Designing a nanobody against the phosphocarrier protein HPr

The surface of Mycoplasmatota HPr covered by this nanobody combined two helical stretches, with many nonpolar side chains, and the loops beside them, one of them acidic. All binding outcomes and structures here were computed, and none was measured.

Target sequence: MKQHRFVISSKEGLHARPAAKLSQLASTYQDRIDIIYEDCQMTLKSIIGVMSLGIPEGAEFYIQVEGRNEDEMISRVQNLLLEEGLIE

Starting nanobody: QVQLQESGGGLVQPGGSLTLSCAASGYTLKDHVVGWFRQAPGKENEGVAAIIDGVGFTTYADSVKGRFTISRDNAKDTVYLRMNSLKPEDTAIYYCASVDLSRPGRRRKIYWGQGTQVTVSS

Folding the sequences together gives this model.
Amino acid sequence: MKQHRFVISSKEGLHARPAAKLSQLASTYQDRIDIIYEDCQMTLKSIIGVMSLGIPEGAEFYIQVEGRNEDEMISRVQNLLLEEGLIE
Amino acid sequence: QVQLQESGGGLVQPGGSLTLSCAASGYTLKDHVVGWFRQAPGKENEGVAAIIDGVGFTTYADSVKGRFTISRDNAKDTVYLRMNSLKPEDTAIYYCASVDLSRPGRRRKIYWGQGTQVTVSS
């Protein structure tokens, strides 16, 4: 199990377009991948669930991966967040 | 009262096609993200496809990519899931869900439909 902390730097927060790309990336992973925000932990594979969190600018959240190639999957998530301008 | 209603489910043979509809009443789907989910007996709920208003972005589960197409008709407040090349493993109750993106807030309400059964069997 690997867990990685991220902080949103985008003024729009974790908004719809990058959230959809993130959920799409998560759906390619055969094992468990979750997003953790405040008191909530849910699958990263669900765009509906992710958008319901309403993660704003400056908020911290975690991505937790349990399965095969955990470090690679964390790196792919990080690269996507950087490419979409959500983190610095 | 705010409701989502699915329709278009049924029994179909392998290789067949169905189109599911998700219609909103009591609210508009403008500025919503809308998704389709399915649950087969004894299995967890699985996200199938989603569409995001205003950005024209769509996503699909790998298991349905190339076979299913999600689309939206904002004039009718309806989202469609066109399902082609259906397989027995596509058998499930299909639910639509939406999240309103127009209001600020930390948490957003998820609106769920009641589900429509799709059965793929010879």

Numbering runs sequentially along each chain, with no antibody scheme. At the start, the binder's V33, F37, V99, L101 and I110 enclosed the target's I47, I48, M51 and S52, while the binder's I52 and F57 rested on target A16 and A20. Three CDR3 arginines, R106 to R108, supplied polar contacts. Each round altered the binder and was compared with the baseline, the best design up to then.

Round 1 swapped R to D at position 107, and computed binding went down. In CDR3, R107 had formed salt bridges with the target's E38 and D39 and leaned on its L53. Aspartate, short and negative, held no lasting contact, and binder R108 lost its backbone hydrogen bond to target S52.

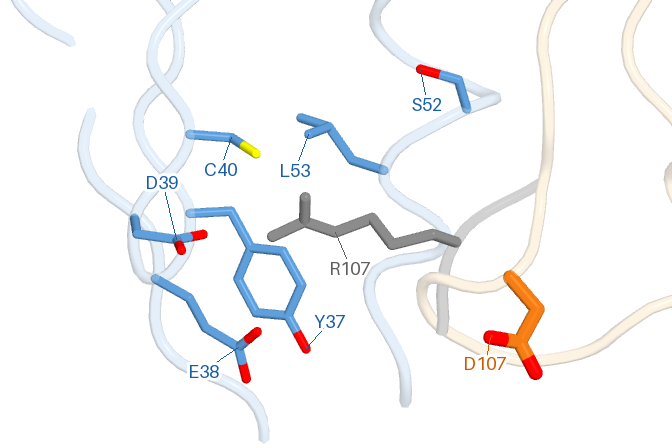
R to D at position 107 near target E38, D39 and L53, with the old side chain gray, the new one orange and target residues blue. These views use one predicted model apiece and draw its polar contacts as dashes; the text counts only contacts that most of the models share.

In round 2, T to Y at position 59 left computed binding about level. This CDR2 threonine had only grazed target A20 and Q24, whereas tyrosine lay against Q24 and hydrogen-bonded to S27. Those additions brought no clear benefit, and the baseline stayed.

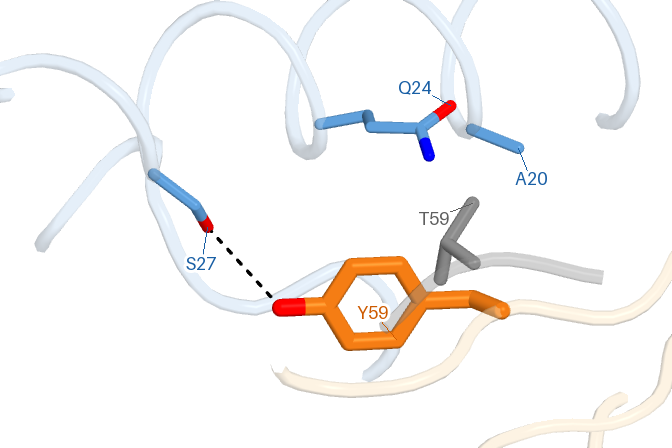
T to Y at position 59, with target A20, Q24 and S27.

Round 3 paired G to T at position 105 with I to L at position 110, and the variant was predicted to bind worse. Threonine, like glycine, scarcely reached target G54. Leucine loosened the hold isoleucine had on target I48 and S52, a plausible cause, though the two CDR3 swaps were not separated.

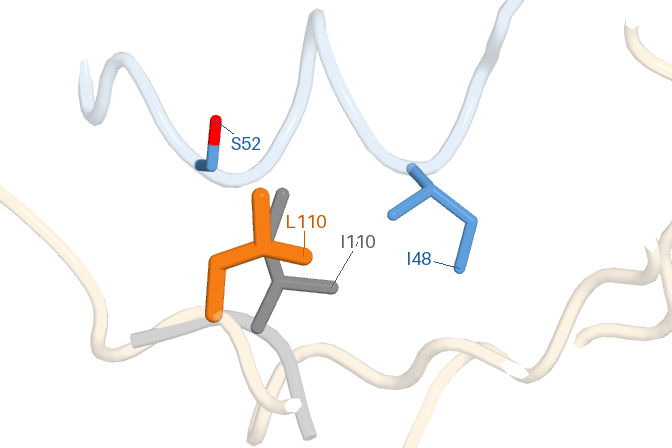
I to L at position 110, with target I48 and S52.

With A to L at position 50 and V to F at position 99, round 4 sent computed binding sharply down. No reliable binding arrangement emerged. In CDR2, A50 had just brushed target I47, while in CDR3, V99 had nestled against target I48, M51 and S52. Either larger side chain might have crowded the interface.

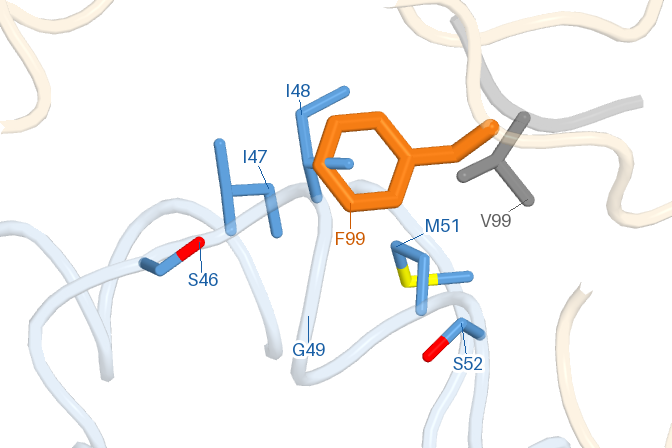
V to F at position 99, overlaid on the earlier design's pose, with target I47, I48, M51 and S52.

Round 5 tried G to S at position 54, which was predicted to bind better and became the baseline. Neither residue kept contact with the target, but the binder's nearby I52 now met target I47. Serine is less flexible than glycine and may have steadied CDR2.

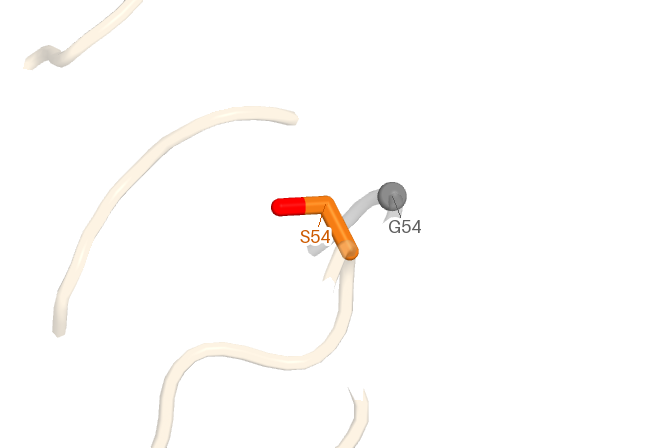
G to S at position 54, with no target residue near enough to be drawn.

After V to I at position 33 in round 6, computed binding fell. Both CDR1 residues touched target I47, I48 and M51. However, binder I52 left target I47 and binder F57 left target A20, while binder T59 gained target Q24. The extra methyl group perhaps nudged CDR2 out of place.

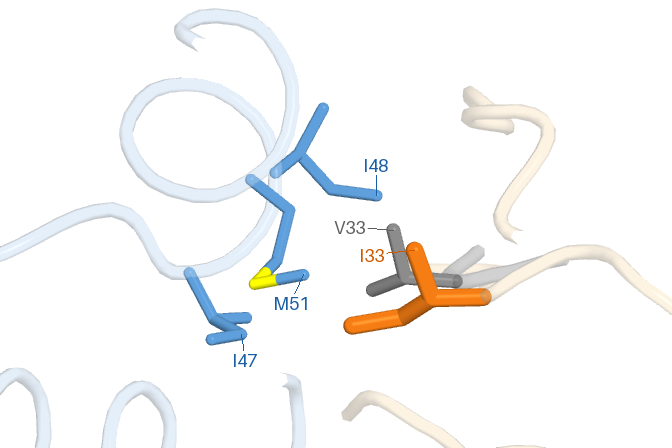
V to I at position 33, with target I47, I48 and M51.

Round 7 made the swap V to Y at position 99, and the design was predicted to bind far worse. Valine had sat against target I48 and S52, whereas tyrosine yielded no trustworthy model of the complex. Coming from a single swap, this suggested too little room for an aromatic ring.

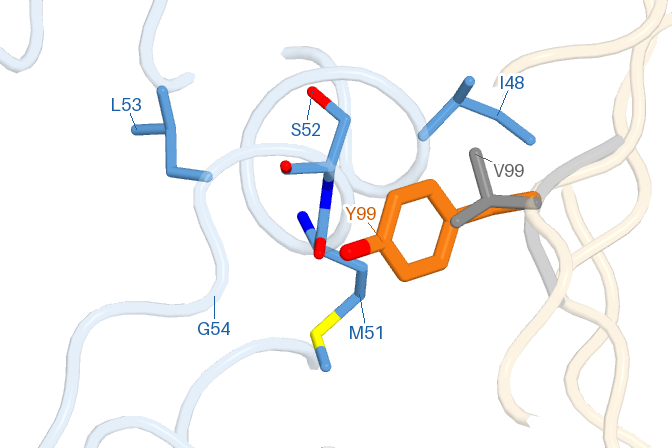
V to Y at position 99, overlaid on the earlier design's pose, with target I48, M51 and S52.

Round 8 combined G to D at position 56 with L to V at position 101, and computed binding dropped. The CDR2 aspartate made a new salt bridge to target R17. In CDR3, the shorter valine still touched target M51, but binder V33 no longer did. Weaker packing there may have outweighed the bridge, although neither swap was tested alone.

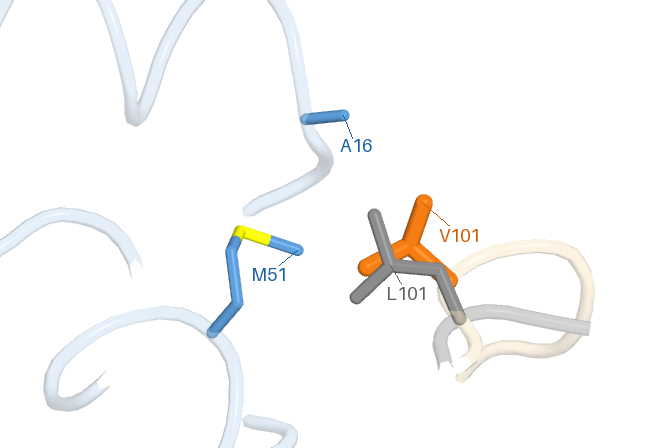
L to V at position 101, with target A16 and M51.

For G to N at position 35, in round 9, the prediction was worse binding. Asparagine pressed on target I48, which the CDR1 glycine had hardly touched. CDR2 also changed its contacts: I52 and F57 met target R17, D53 formed a salt bridge with it, and F57 left target A20. A polar amide against I48 may have been costly despite those gains.

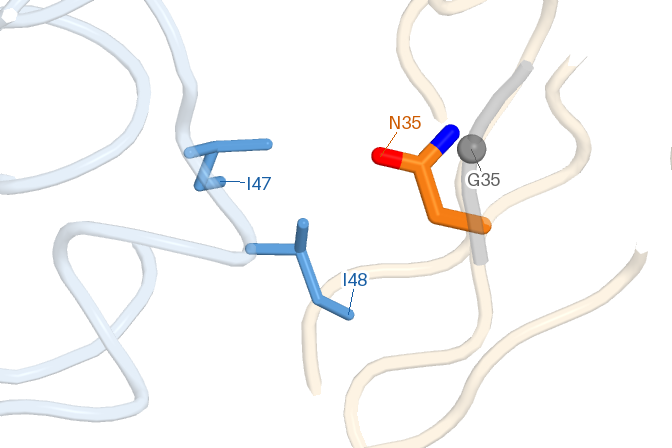
G to N at position 35, with target I47 and I48.

Round 10 brought V to I at position 34 and R to N at position 107, and computed binding went down steeply. The CDR1 residue remained marginal to target I48. Asparagine made a backbone hydrogen bond with target L53 but gave up the salt bridges to E38 and D39, and binder R106 lost its backbone bond to target G54. As in round 1, removing arginine probably mattered, though isoleucine may have contributed.

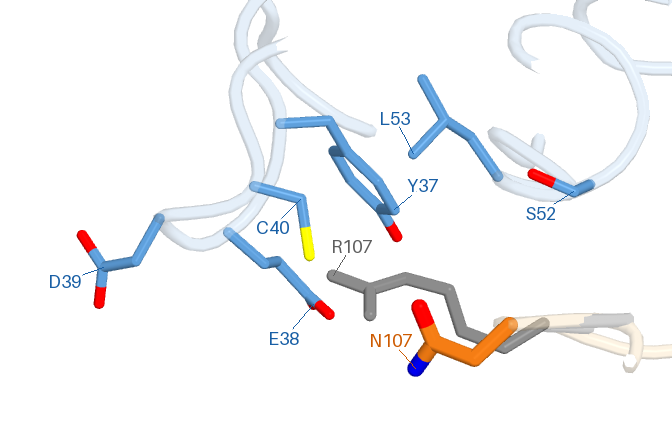
R to N at position 107, with target E38, D39 and L53.

In round 11, A to N at position 50 together with V to I at position 55 was predicted to bind better, and both entered the baseline. Each firmed up a glancing CDR2 contact, N50 on target I47 and I55 on target A16 and R17. The credit could not be divided, but position 50 evidently had room for more than alanine.

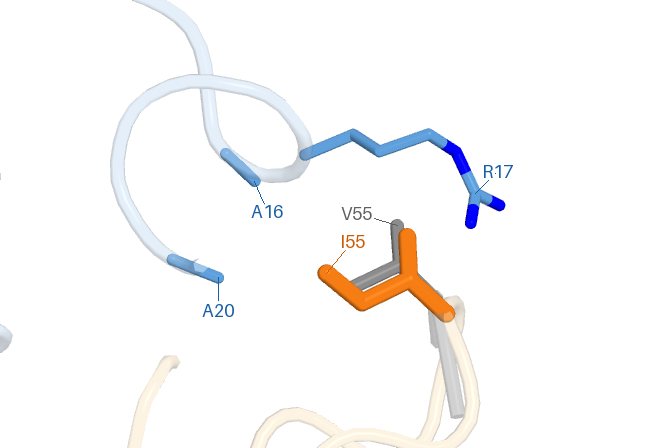
V to I at position 55, with target A16, R17 and A20.

Round 12 swapped G to M at position 105, and computed binding went up. Glycine had merely skimmed target G54 and P56. Methionine spread across target G13, L14, G54, I55 and P56, its long, flexible side chain apparently filling unused space between these loops. It joined the baseline.

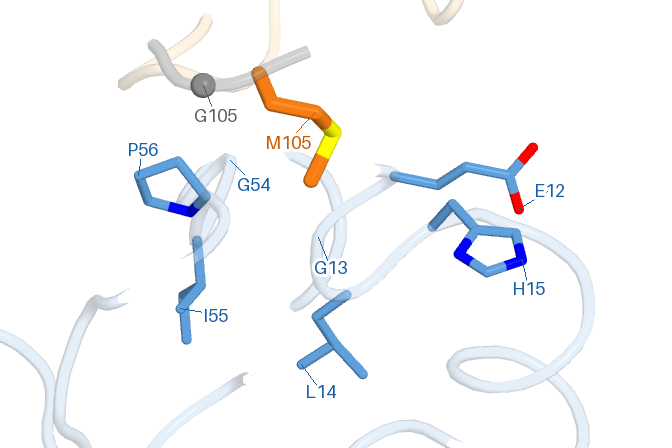
G to M at position 105, with target G13, L14, G54, I55 and P56.

R to I at position 106, in round 13, was predicted to bind worse. Isoleucine gained packing against target P56, but the backbone hydrogen bond to target G54 vanished, and binder M105 slipped off target L14. The branched side chain may have altered the loop's shape.

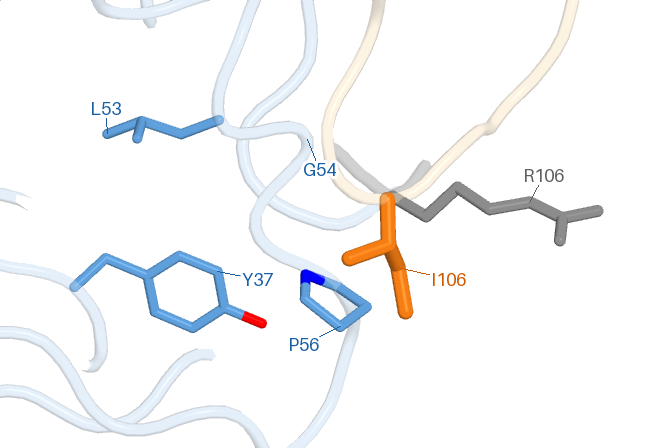
R to I at position 106, with target G54 and P56.

Round 14 tested M to H at position 105, and computed binding declined. Methionine's broad contact shrank to a faint touch on target G54. Histidine, stiffer and more polar, seemed unable to follow the same surface.

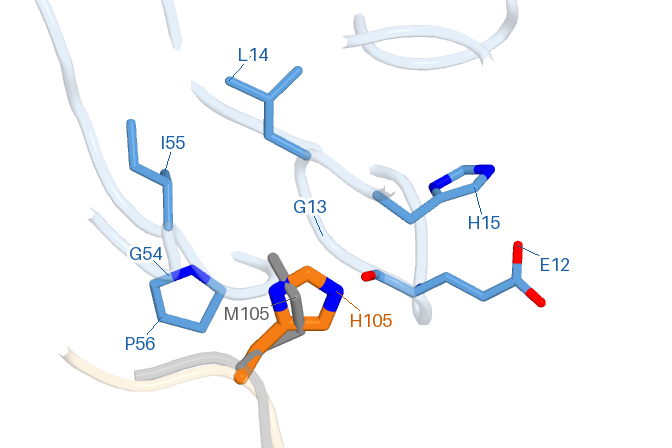
M to H at position 105, with target G13, L14, G54, I55 and P56.

Round 15 joined V to E at position 99 with M to I at position 105, giving a design predicted to bind much worse. The complex could not be modelled with confidence. Glutamate would bury a charge beside target I48 and M51, and isoleucine might lack methionine's reach toward the target's loops, so either could have been responsible.

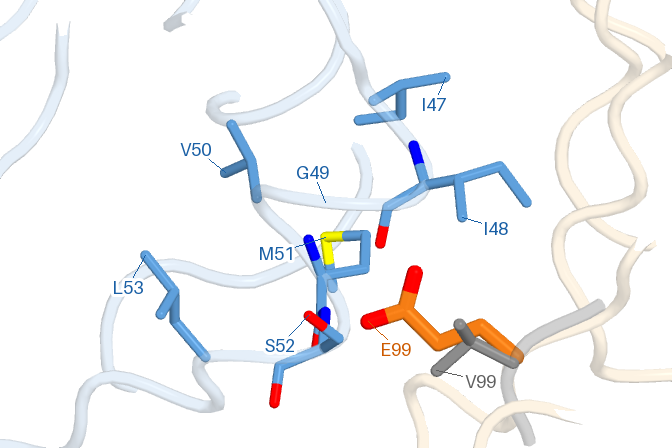
V to E at position 99, overlaid on the earlier design's pose, with target I48, M51 and S52.

In round 16, R to E at position 108 and I to V at position 110 lowered computed binding greatly. Glutamate kept the backbone hydrogen bond with target S52 but lost arginine's packing there and its bond to the backbone of target M51. Valine held only target I48. Binder M105 traded target L14, G54 and I55 for E12, and binder R107 gained a bond to target L53's backbone. Together the swaps appeared to unsettle CDR3.

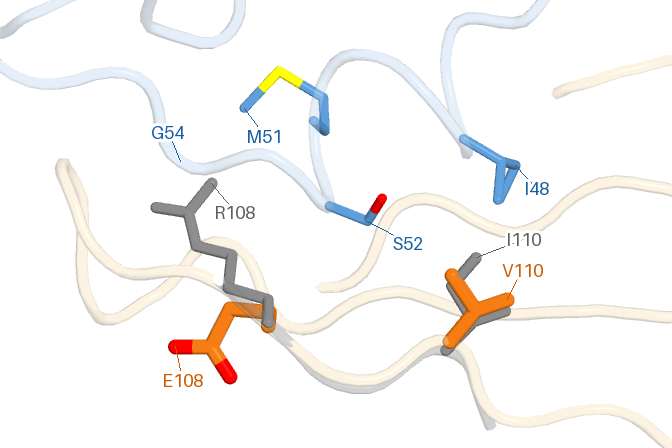
R to E at position 108 and I to V at position 110, with target I48, M51 and S52.

The best design overall was that of round 12, carrying S54, N50, I55 and M105. It was predicted to bind far better than the start, with a confidently modelled interface.

Final nanobody: QVQLQESGGGLVQPGGSLTLSCAASGYTLKDHVVGWFRQAPGKENEGVANIIDSIGFTTYADSVKGRFTISRDNAKDTVYLRMNSLKPEDTAIYYCASVDLSRPMRRRKIYWGQGTQVTVSS

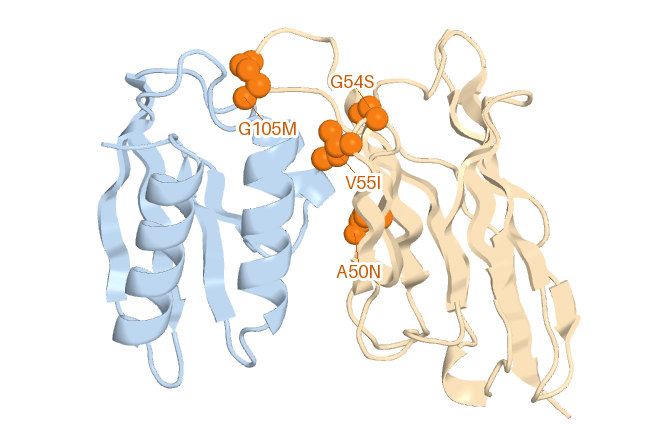
The whole final complex, with the target pale blue, the binder pale orange and side chains that differ from the start as orange spheres.

The predictions favored closely fitted nonpolar side chains around the target's I47, I48, M51 and S52, supplied by binder V33, F37, V99, L101 and I110. Valine at binder position 99 seemed especially important, since every variant with an aromatic or acidic residue there lost a dependable pose. Extra bulk at 33 and asparagine at 35 were also disfavored.

Around that core, the predictions favored binder R107 facing the target's acidic E38 and D39, R106 and R108 along the target backbone from M51 to G54, and a long, flexible methionine at 105 between the target's loops. In CDR2 they preferred serine at 54, and N50 and I55 as a pair, against target I47, A16 and R17. They argued against replacing the CDR3 arginines at 106 to 108, and against trading existing packing for a new salt bridge to target R17.